Client: My target is an antibiotic biosynthesis monooxygenase from Rhodobacterales: MYARITPYKMKPGSKDAAMKIMDKLKDQIMALPGQHSFLNVLDDKAGSGYVVSTTELSETSPETAEKIKGLWANFASYIEGQPQAHSFEVLADWKR

My starting design is a nanobody: QVQLVESGGGVVQPGRSLRLSCAASGSVSSIVNMGWYRQAPGKQRELVASITSGIGLTNYADSVKGRFTISRDNSKNTMYLQMNSLKPEDTAVYYCYAVTLVSLGPDSPRFRWYWGQGTQVTVSS

Backbone model:
Amino acid sequence: MYARITPYKMKPGSKDAAMKIMDKLKDQIMALPGQHSFLNVLDDKAGSGYVVSTTELSETSPETAEKIKGLWANFASYIEGQPQAHSFEVLADWKR
Amino acid sequence: QVQLVESGGGVVQPGRSLRLSCAASGSVSSIVNMGWYRQAPGKQRELVASITSGIGLTNYADSVKGRFTISRDNSKNTMYLQMNSLKPEDTAVYYCYAVTLVSLGPDSPRFRWYWGQGTQVTVSS
């Protein structure tokens, strides 16, 4: 199991707009090849957030990478800077 | 590269309407979001309305919700802001913007912003 973690900065006042966009994109996000889970967390006061996506695939194909960039494009008006994904191996995933 | 040209600004009485246009040219196929900011004298620039290219989702500042409508004509590469029931508080320079997706590097979106020169809207008696 692998995780793709993307730190991002959200423009002030953009939380509600971003949540509307996420609701529209849920099926596309969960249909990505190997997609296992999706978590998006935000400290609204600081505007700092993380997207944590887990996948069974060790690498992202060029086709899947373009789909992911396209999904992020819907947030372009609400994000500061350039979100940069980092890849990790999942060493533990304990749920109740 | 994207160039943006605004038009449709002017002086109008309260309660009247204006329609702003923003014509995009250049690498327009890479535009993923468009919208309008405004800046009144002595105020910070604020987002008025935005529209995504993919899913067509619109968003409005609370101060203009129900009065302003953003739309896009992809065949003309032109975005519009229909401004109804104008108030003196809407007086500002209105700037259109476009955001492009630059495909550089794997797994990471890169966005580039382009701005128009602005068009003055004045609402007064």

How does it sit?

Consultant: The structures and outcomes here are all computed, not measured. Numbering runs sequentially along each chain, without an antibody scheme. In CDR1, Val32 and Asn33 meet the target around Ala73, Ala76 and Ser77. CDR2 lies against the target helix bearing Lys20, Ile21 and Lys24, and reaches Asn74 and Tyr78. In CDR3, Pro109 and Phe111 rest on target Trp72, and Trp113 on target Lys11 and Ser77.

Client: Would you expect isoleucine in place of Leu101 to help this binder engage the target?

Consultant: No, it should hinder engagement greatly. Leu101 leans on target Lys69, and the mutant cannot be placed reliably. Branching nearer the backbone may fit this loop poorly.

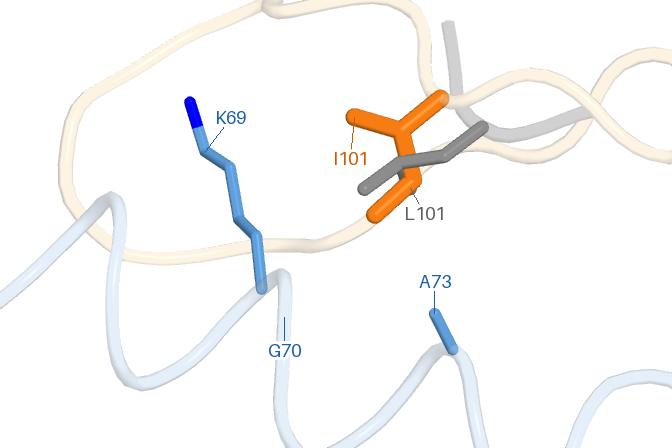
Isoleucine (orange) in place of binder Leu101 (gray), with target Lys69, Gly70 and Ala73 in blue. The close-ups each come from a single predicted structure, whose polar contacts are dashed; the description keeps to bonds found in a majority of the models.

Client: Is tyrosine in place of Asp107 something I'd regret ordering?

Consultant: Not really; predicted binding is about unchanged. Aspartate only grazes target Thr60, Ala65, Lys69 and Ala85, and tyrosine grazes just Ala85, so little seems at stake. The starting design remains the running best.

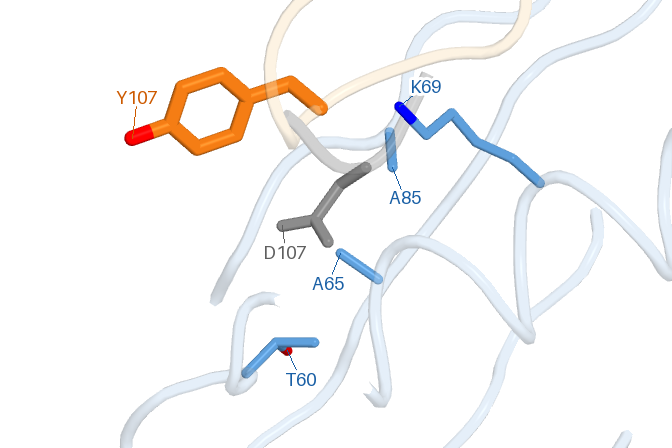
Tyrosine in place of binder Asp107, with target Thr60, Ala65, Lys69 and Ala85.

Client: Is leucine in place of Pro106 worth pursuing?

Consultant: Yes, it is predicted to bind better, and becomes the running best. Both residues merely brush target Lys69, so the contacts don't explain the gain. Removing proline's ring may let CDR3 settle more comfortably.

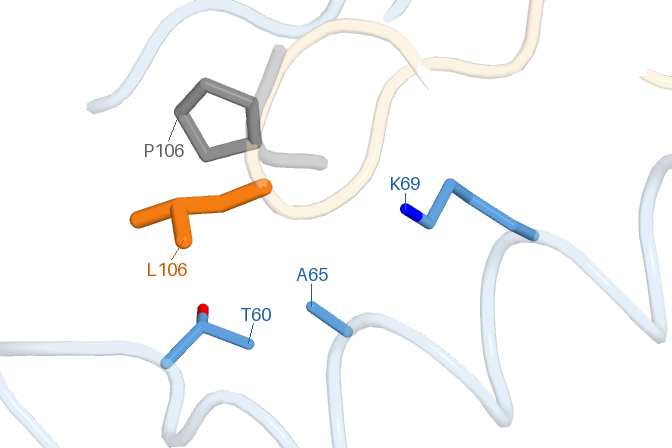
Leucine in place of binder Pro106, with target Thr60, Ala65 and Lys69.

Client: Does glutamine in place of Asn59 make the binder stick better?

Consultant: No, modelled binding is far worse. Asn59, in CDR2, sits against target Ala17, whereas the mutant finds no dependable position. Since the amide is retained, the extra length may be the problem.

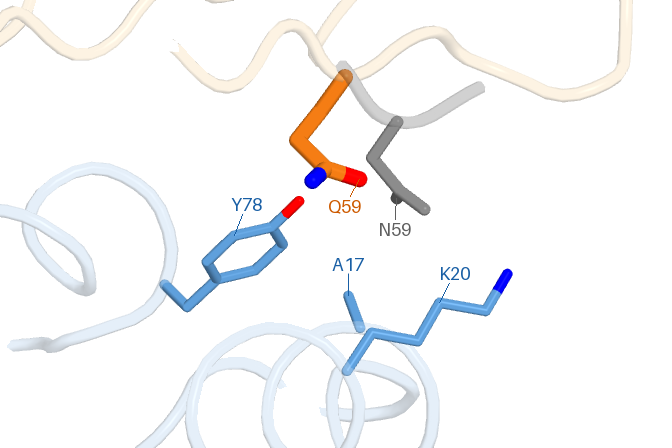
Glutamine in place of binder Asn59, with target Ala17, Lys20 and Tyr78.

Client: Take valine in place of Asn33, serine in place of both Thr52 and Leu57, and phenylalanine in place of Leu106. Does that outperform the running best?

Consultant: No, it is predicted to underperform badly, with no convincing placement. Asn33 hydrogen-bonds to the backbone of target Ala73, which valine's side chain cannot do. The serines offer less surface where Thr52 meets target Asn74 and Leu57 covers target Lys20 and Ile21. No single mutation can take the blame.

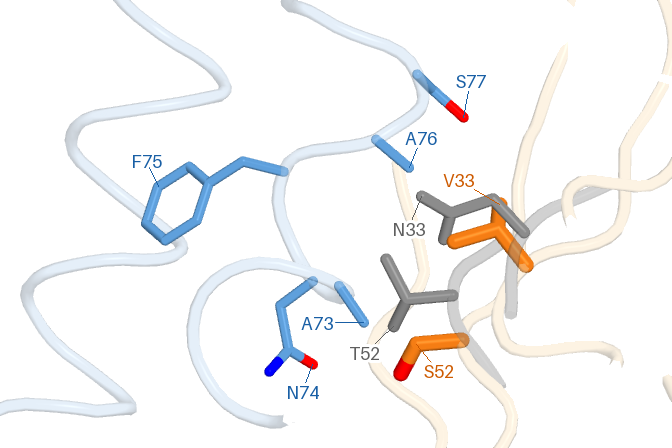
Valine in place of binder Asn33 and serine in place of Thr52, with target Ala73 through Ser77.

Client: Would aspartate in place of Asn33, alanine in place of both Thr58 and Val99, and phenylalanine in place of Trp113 be a step backward?

Consultant: Yes, predicted binding worsens. Asp33 and Asn59 gain hydrogen bonds to target Ser77 and Tyr78, respectively. However, Ala99 scarcely reaches target Ala76, position 113 leaves target Lys11 and Ser77, and Phe111 leaves target Trp72. The lost packing plausibly outweighs the new bonds.

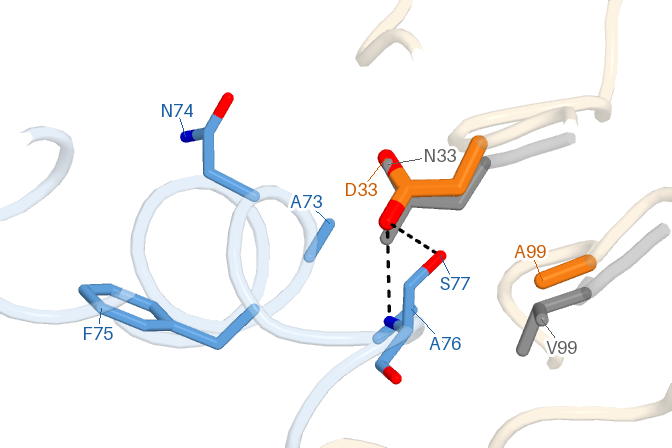
Aspartate in place of binder Asn33 and alanine in place of Val99, with target Ala73 through Ser77.

Client: Would you expect help from phenylalanine in place of both Val32 and Asn59, glutamate in place of Leu104, and serine in place of Phe111?

Consultant: No, engagement should suffer severely, and no trustworthy arrangement emerges. Phe111 nestles among target Trp72, Ala73, Ala76 and Ile79, a hydrophobic patch that serine could hardly cover. The new rings might also crowd target Ala73 and Ala17, so the cause stays uncertain.

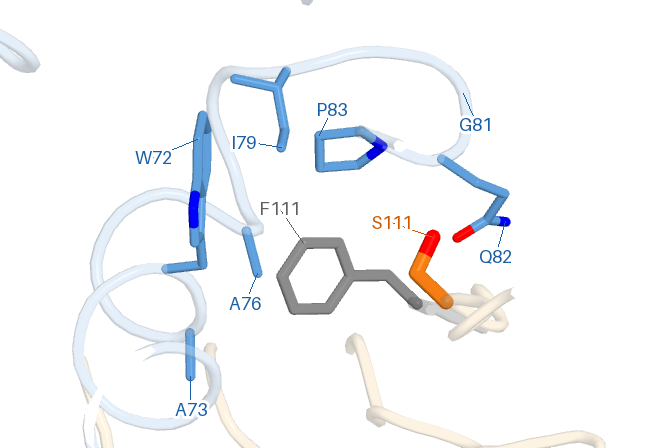
Serine in place of binder Phe111, laid onto the earlier design's pose, with target Trp72, Ala73, Ala76 and Ile79.

Client: Would I regret ordering aspartate in place of Asn33 alone?

Consultant: Not really; computed binding holds level, and the running best stays. A hydrogen bond to the backbone of target Ala73 gives way to bonds with target Ala76 and Ser77, apparently an even trade.

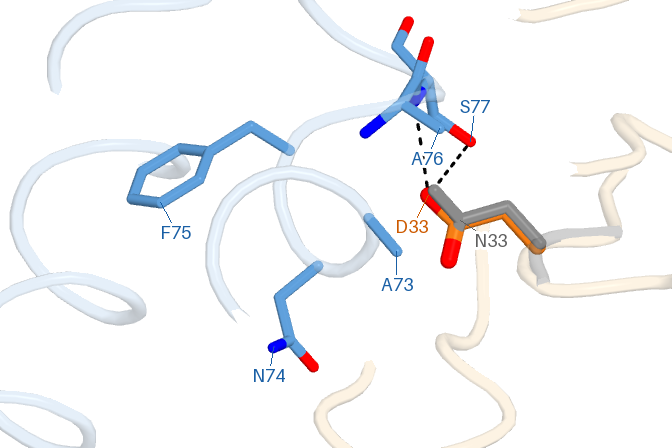
Aspartate in place of binder Asn33, with target Ala73, Ala76 and Ser77.

Client: Is histidine in place of Trp113 worth pursuing?

Consultant: No, it is expected to bind far worse, and its position on the target becomes uncertain. Tryptophan spans target Lys11 and Ser77, which a smaller, more polar ring probably cannot manage.

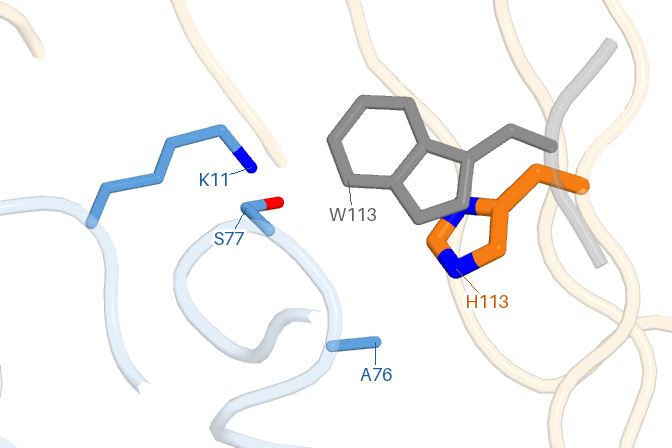
Histidine in place of binder Trp113, with target Lys11, Ala76 and Ser77.

Client: Does the binder stick better with aspartate in place of Asn33, valine in place of Ser53, proline in place of Thr58, and phenylalanine in place of Pro109?

Consultant: Yes, predicted binding improves, and all four mutations enter the running best. Phe109 keeps proline's contacts with target Trp72 and Pro83, adding packing against Lys69 and a backbone hydrogen bond with Pro83. Asp33 bonds to target Ala76 and Ser77, while Val53 and Pro58 make no lasting contact. Some contacts go, including Phe111 against target Trp72. The larger ring at 109 is an appealing explanation, but its effect is not isolated.

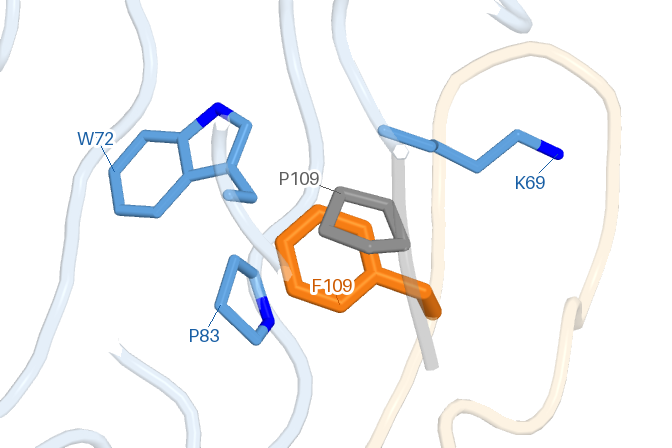
Phenylalanine in place of binder Pro109, with target Lys69, Trp72 and Pro83.

Client: On this background, does histidine in place of Trp113 outperform the running best?

Consultant: No, it is predicted to underperform. Histidine gives up target Lys11 and Ser77 and only skims Ala76. Hydrogen bonds from Asp33 to the target Ser77 backbone and from Ser50 to target Tyr78 also vanish, suggesting that tryptophan steadies the binder along this loop.

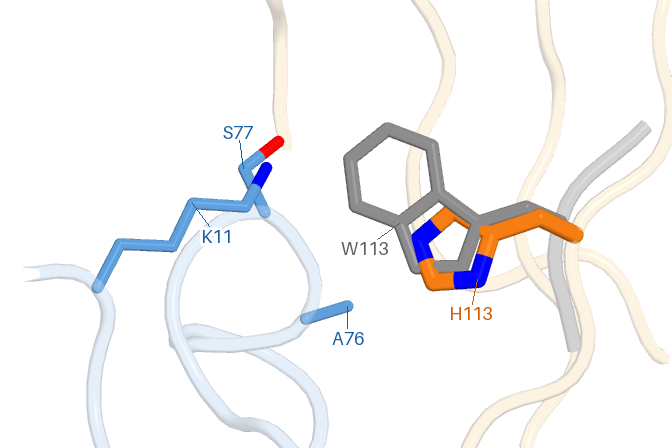
Histidine in place of binder Trp113, with target Lys11, Ala76 and Ser77.

Client: Would proline in place of Leu57 be a step backward?

Consultant: Yes, modelled binding worsens sharply. Leucine lies across target Lys20, Ile21 and Lys24, while proline hardly reaches Lys24. The same two hydrogen bonds to target Ser77 and Tyr78 disappear, so proline may distort CDR2 as well as uncover the helix.

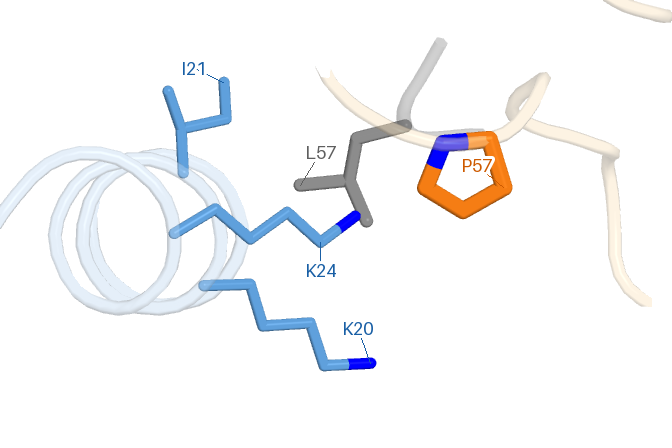
Proline in place of binder Leu57, with target Lys20, Ile21 and Lys24.

Client: Would you expect isoleucine in place of Leu57 to help?

Consultant: No, predicted engagement seems unaffected, so leucine stays. Isoleucine covers the same three target residues, suggesting that either hydrophobic shape suits Ile21 and the lysines' hydrocarbon stems.

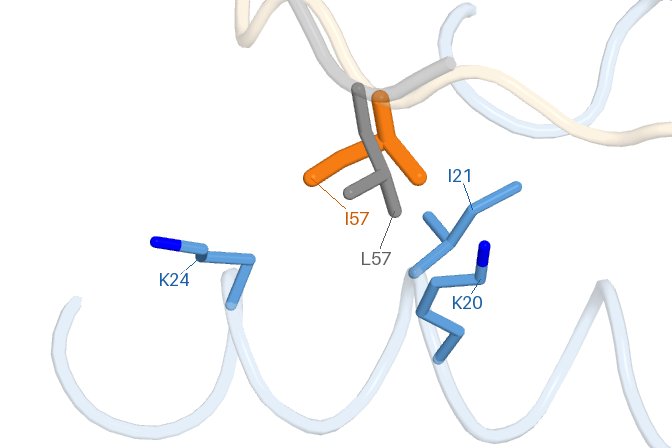
Isoleucine in place of binder Leu57, with target Lys20, Ile21 and Lys24.

Client: Is glutamate in place of Ser103 something I'd regret?

Consultant: Not really; expected binding is about the same, and serine stays. Its hydrogen bond to target Lys69 becomes a salt bridge, but glutamate also approaches the negative target Glu66. Attraction and repulsion may cancel, amid other small shifts in contact.

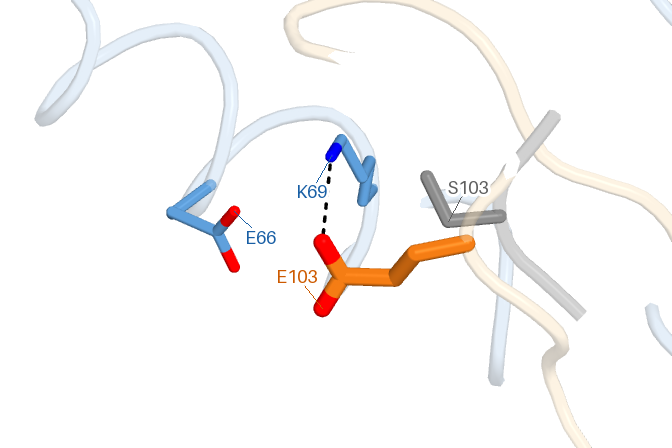
Glutamate in place of binder Ser103, with target Glu66 and Lys69.

Client: Is aspartate in place of Leu57 worth pursuing?

Consultant: No, it is predicted to bind worse. Aspartate forms a salt bridge with target Lys24 but surrenders the packing across Lys20, Ile21 and Lys24. Despite its positive charges, this patch seems to prefer hydrophobic cover.

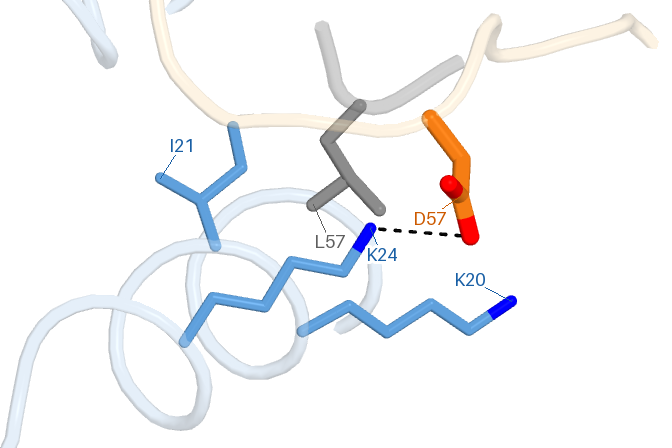
Aspartate in place of binder Leu57, with target Lys20, Ile21 and Lys24.

Client: Does alanine in place of Thr52 make the binder stick better?

Consultant: Yes, computed binding improves, making this mutant the running best. Alanine still meets target Asn74, and binder Tyr97 regains its packing against target Ser77. A smaller side chain may allow closer seating.

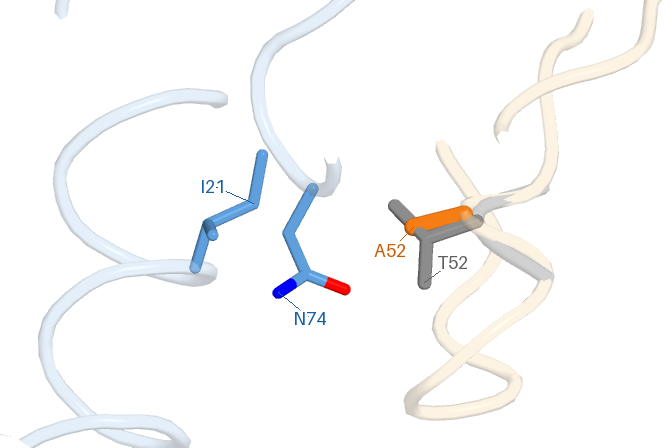
Alanine in place of binder Thr52, with target Ile21 and Asn74.

Client: Which design is best overall?

Consultant: The one carrying Asp33, Ala52, Val53, Pro58, Leu106 and Phe109, predicted to bind far better than the start: QVQLVESGGGVVQPGRSLRLSCAASGSVSSIVDMGWYRQAPGKQRELVASIAVGIGLPNYADSVKGRFTISRDNSKNTMYLQMNSLKPEDTAVYYCYAVTLVSLGLDSFRFRWYWGQGTQVTVSS

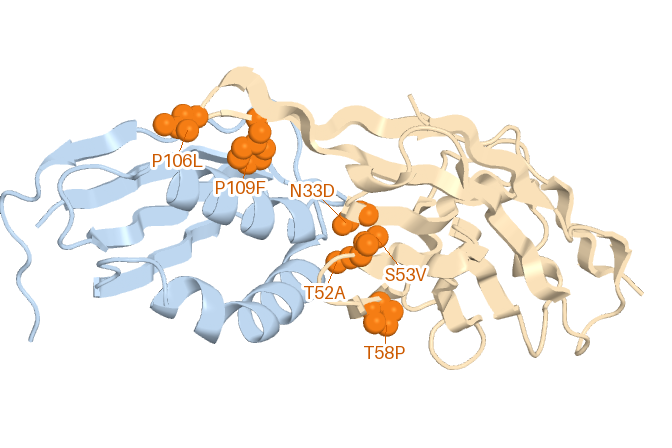
The final complex, with the target pale blue, the binder pale orange and side chains that differ from the start as orange spheres.

Client: What does this target want from a binder?

Consultant: The predictions favor hydrophobic packing supported by hydrogen bonds. In CDR2, that means leucine or isoleucine at 57 against the target helix, a small alanine at 52, and Ser50 and Asn59 bonding to target Tyr78. Binder position 33 accepts asparagine or aspartate beside target Ala76.

In CDR3, they favor leucine at 101 and 106, and tryptophan at 113 across target Lys11 and Ser77. Phenylalanines at 109 and 111 cover the target's Trp72, Ala76, Ile79 and Pro83, though the evidence for both comes from combined mutations.

They disfavor proline or aspartate at 57, glutamine at 59, isoleucine at 101 and a smaller ring at 113. New salt bridges to the target's lysines bring no predicted gain when they cost packing or sit beside a like charge.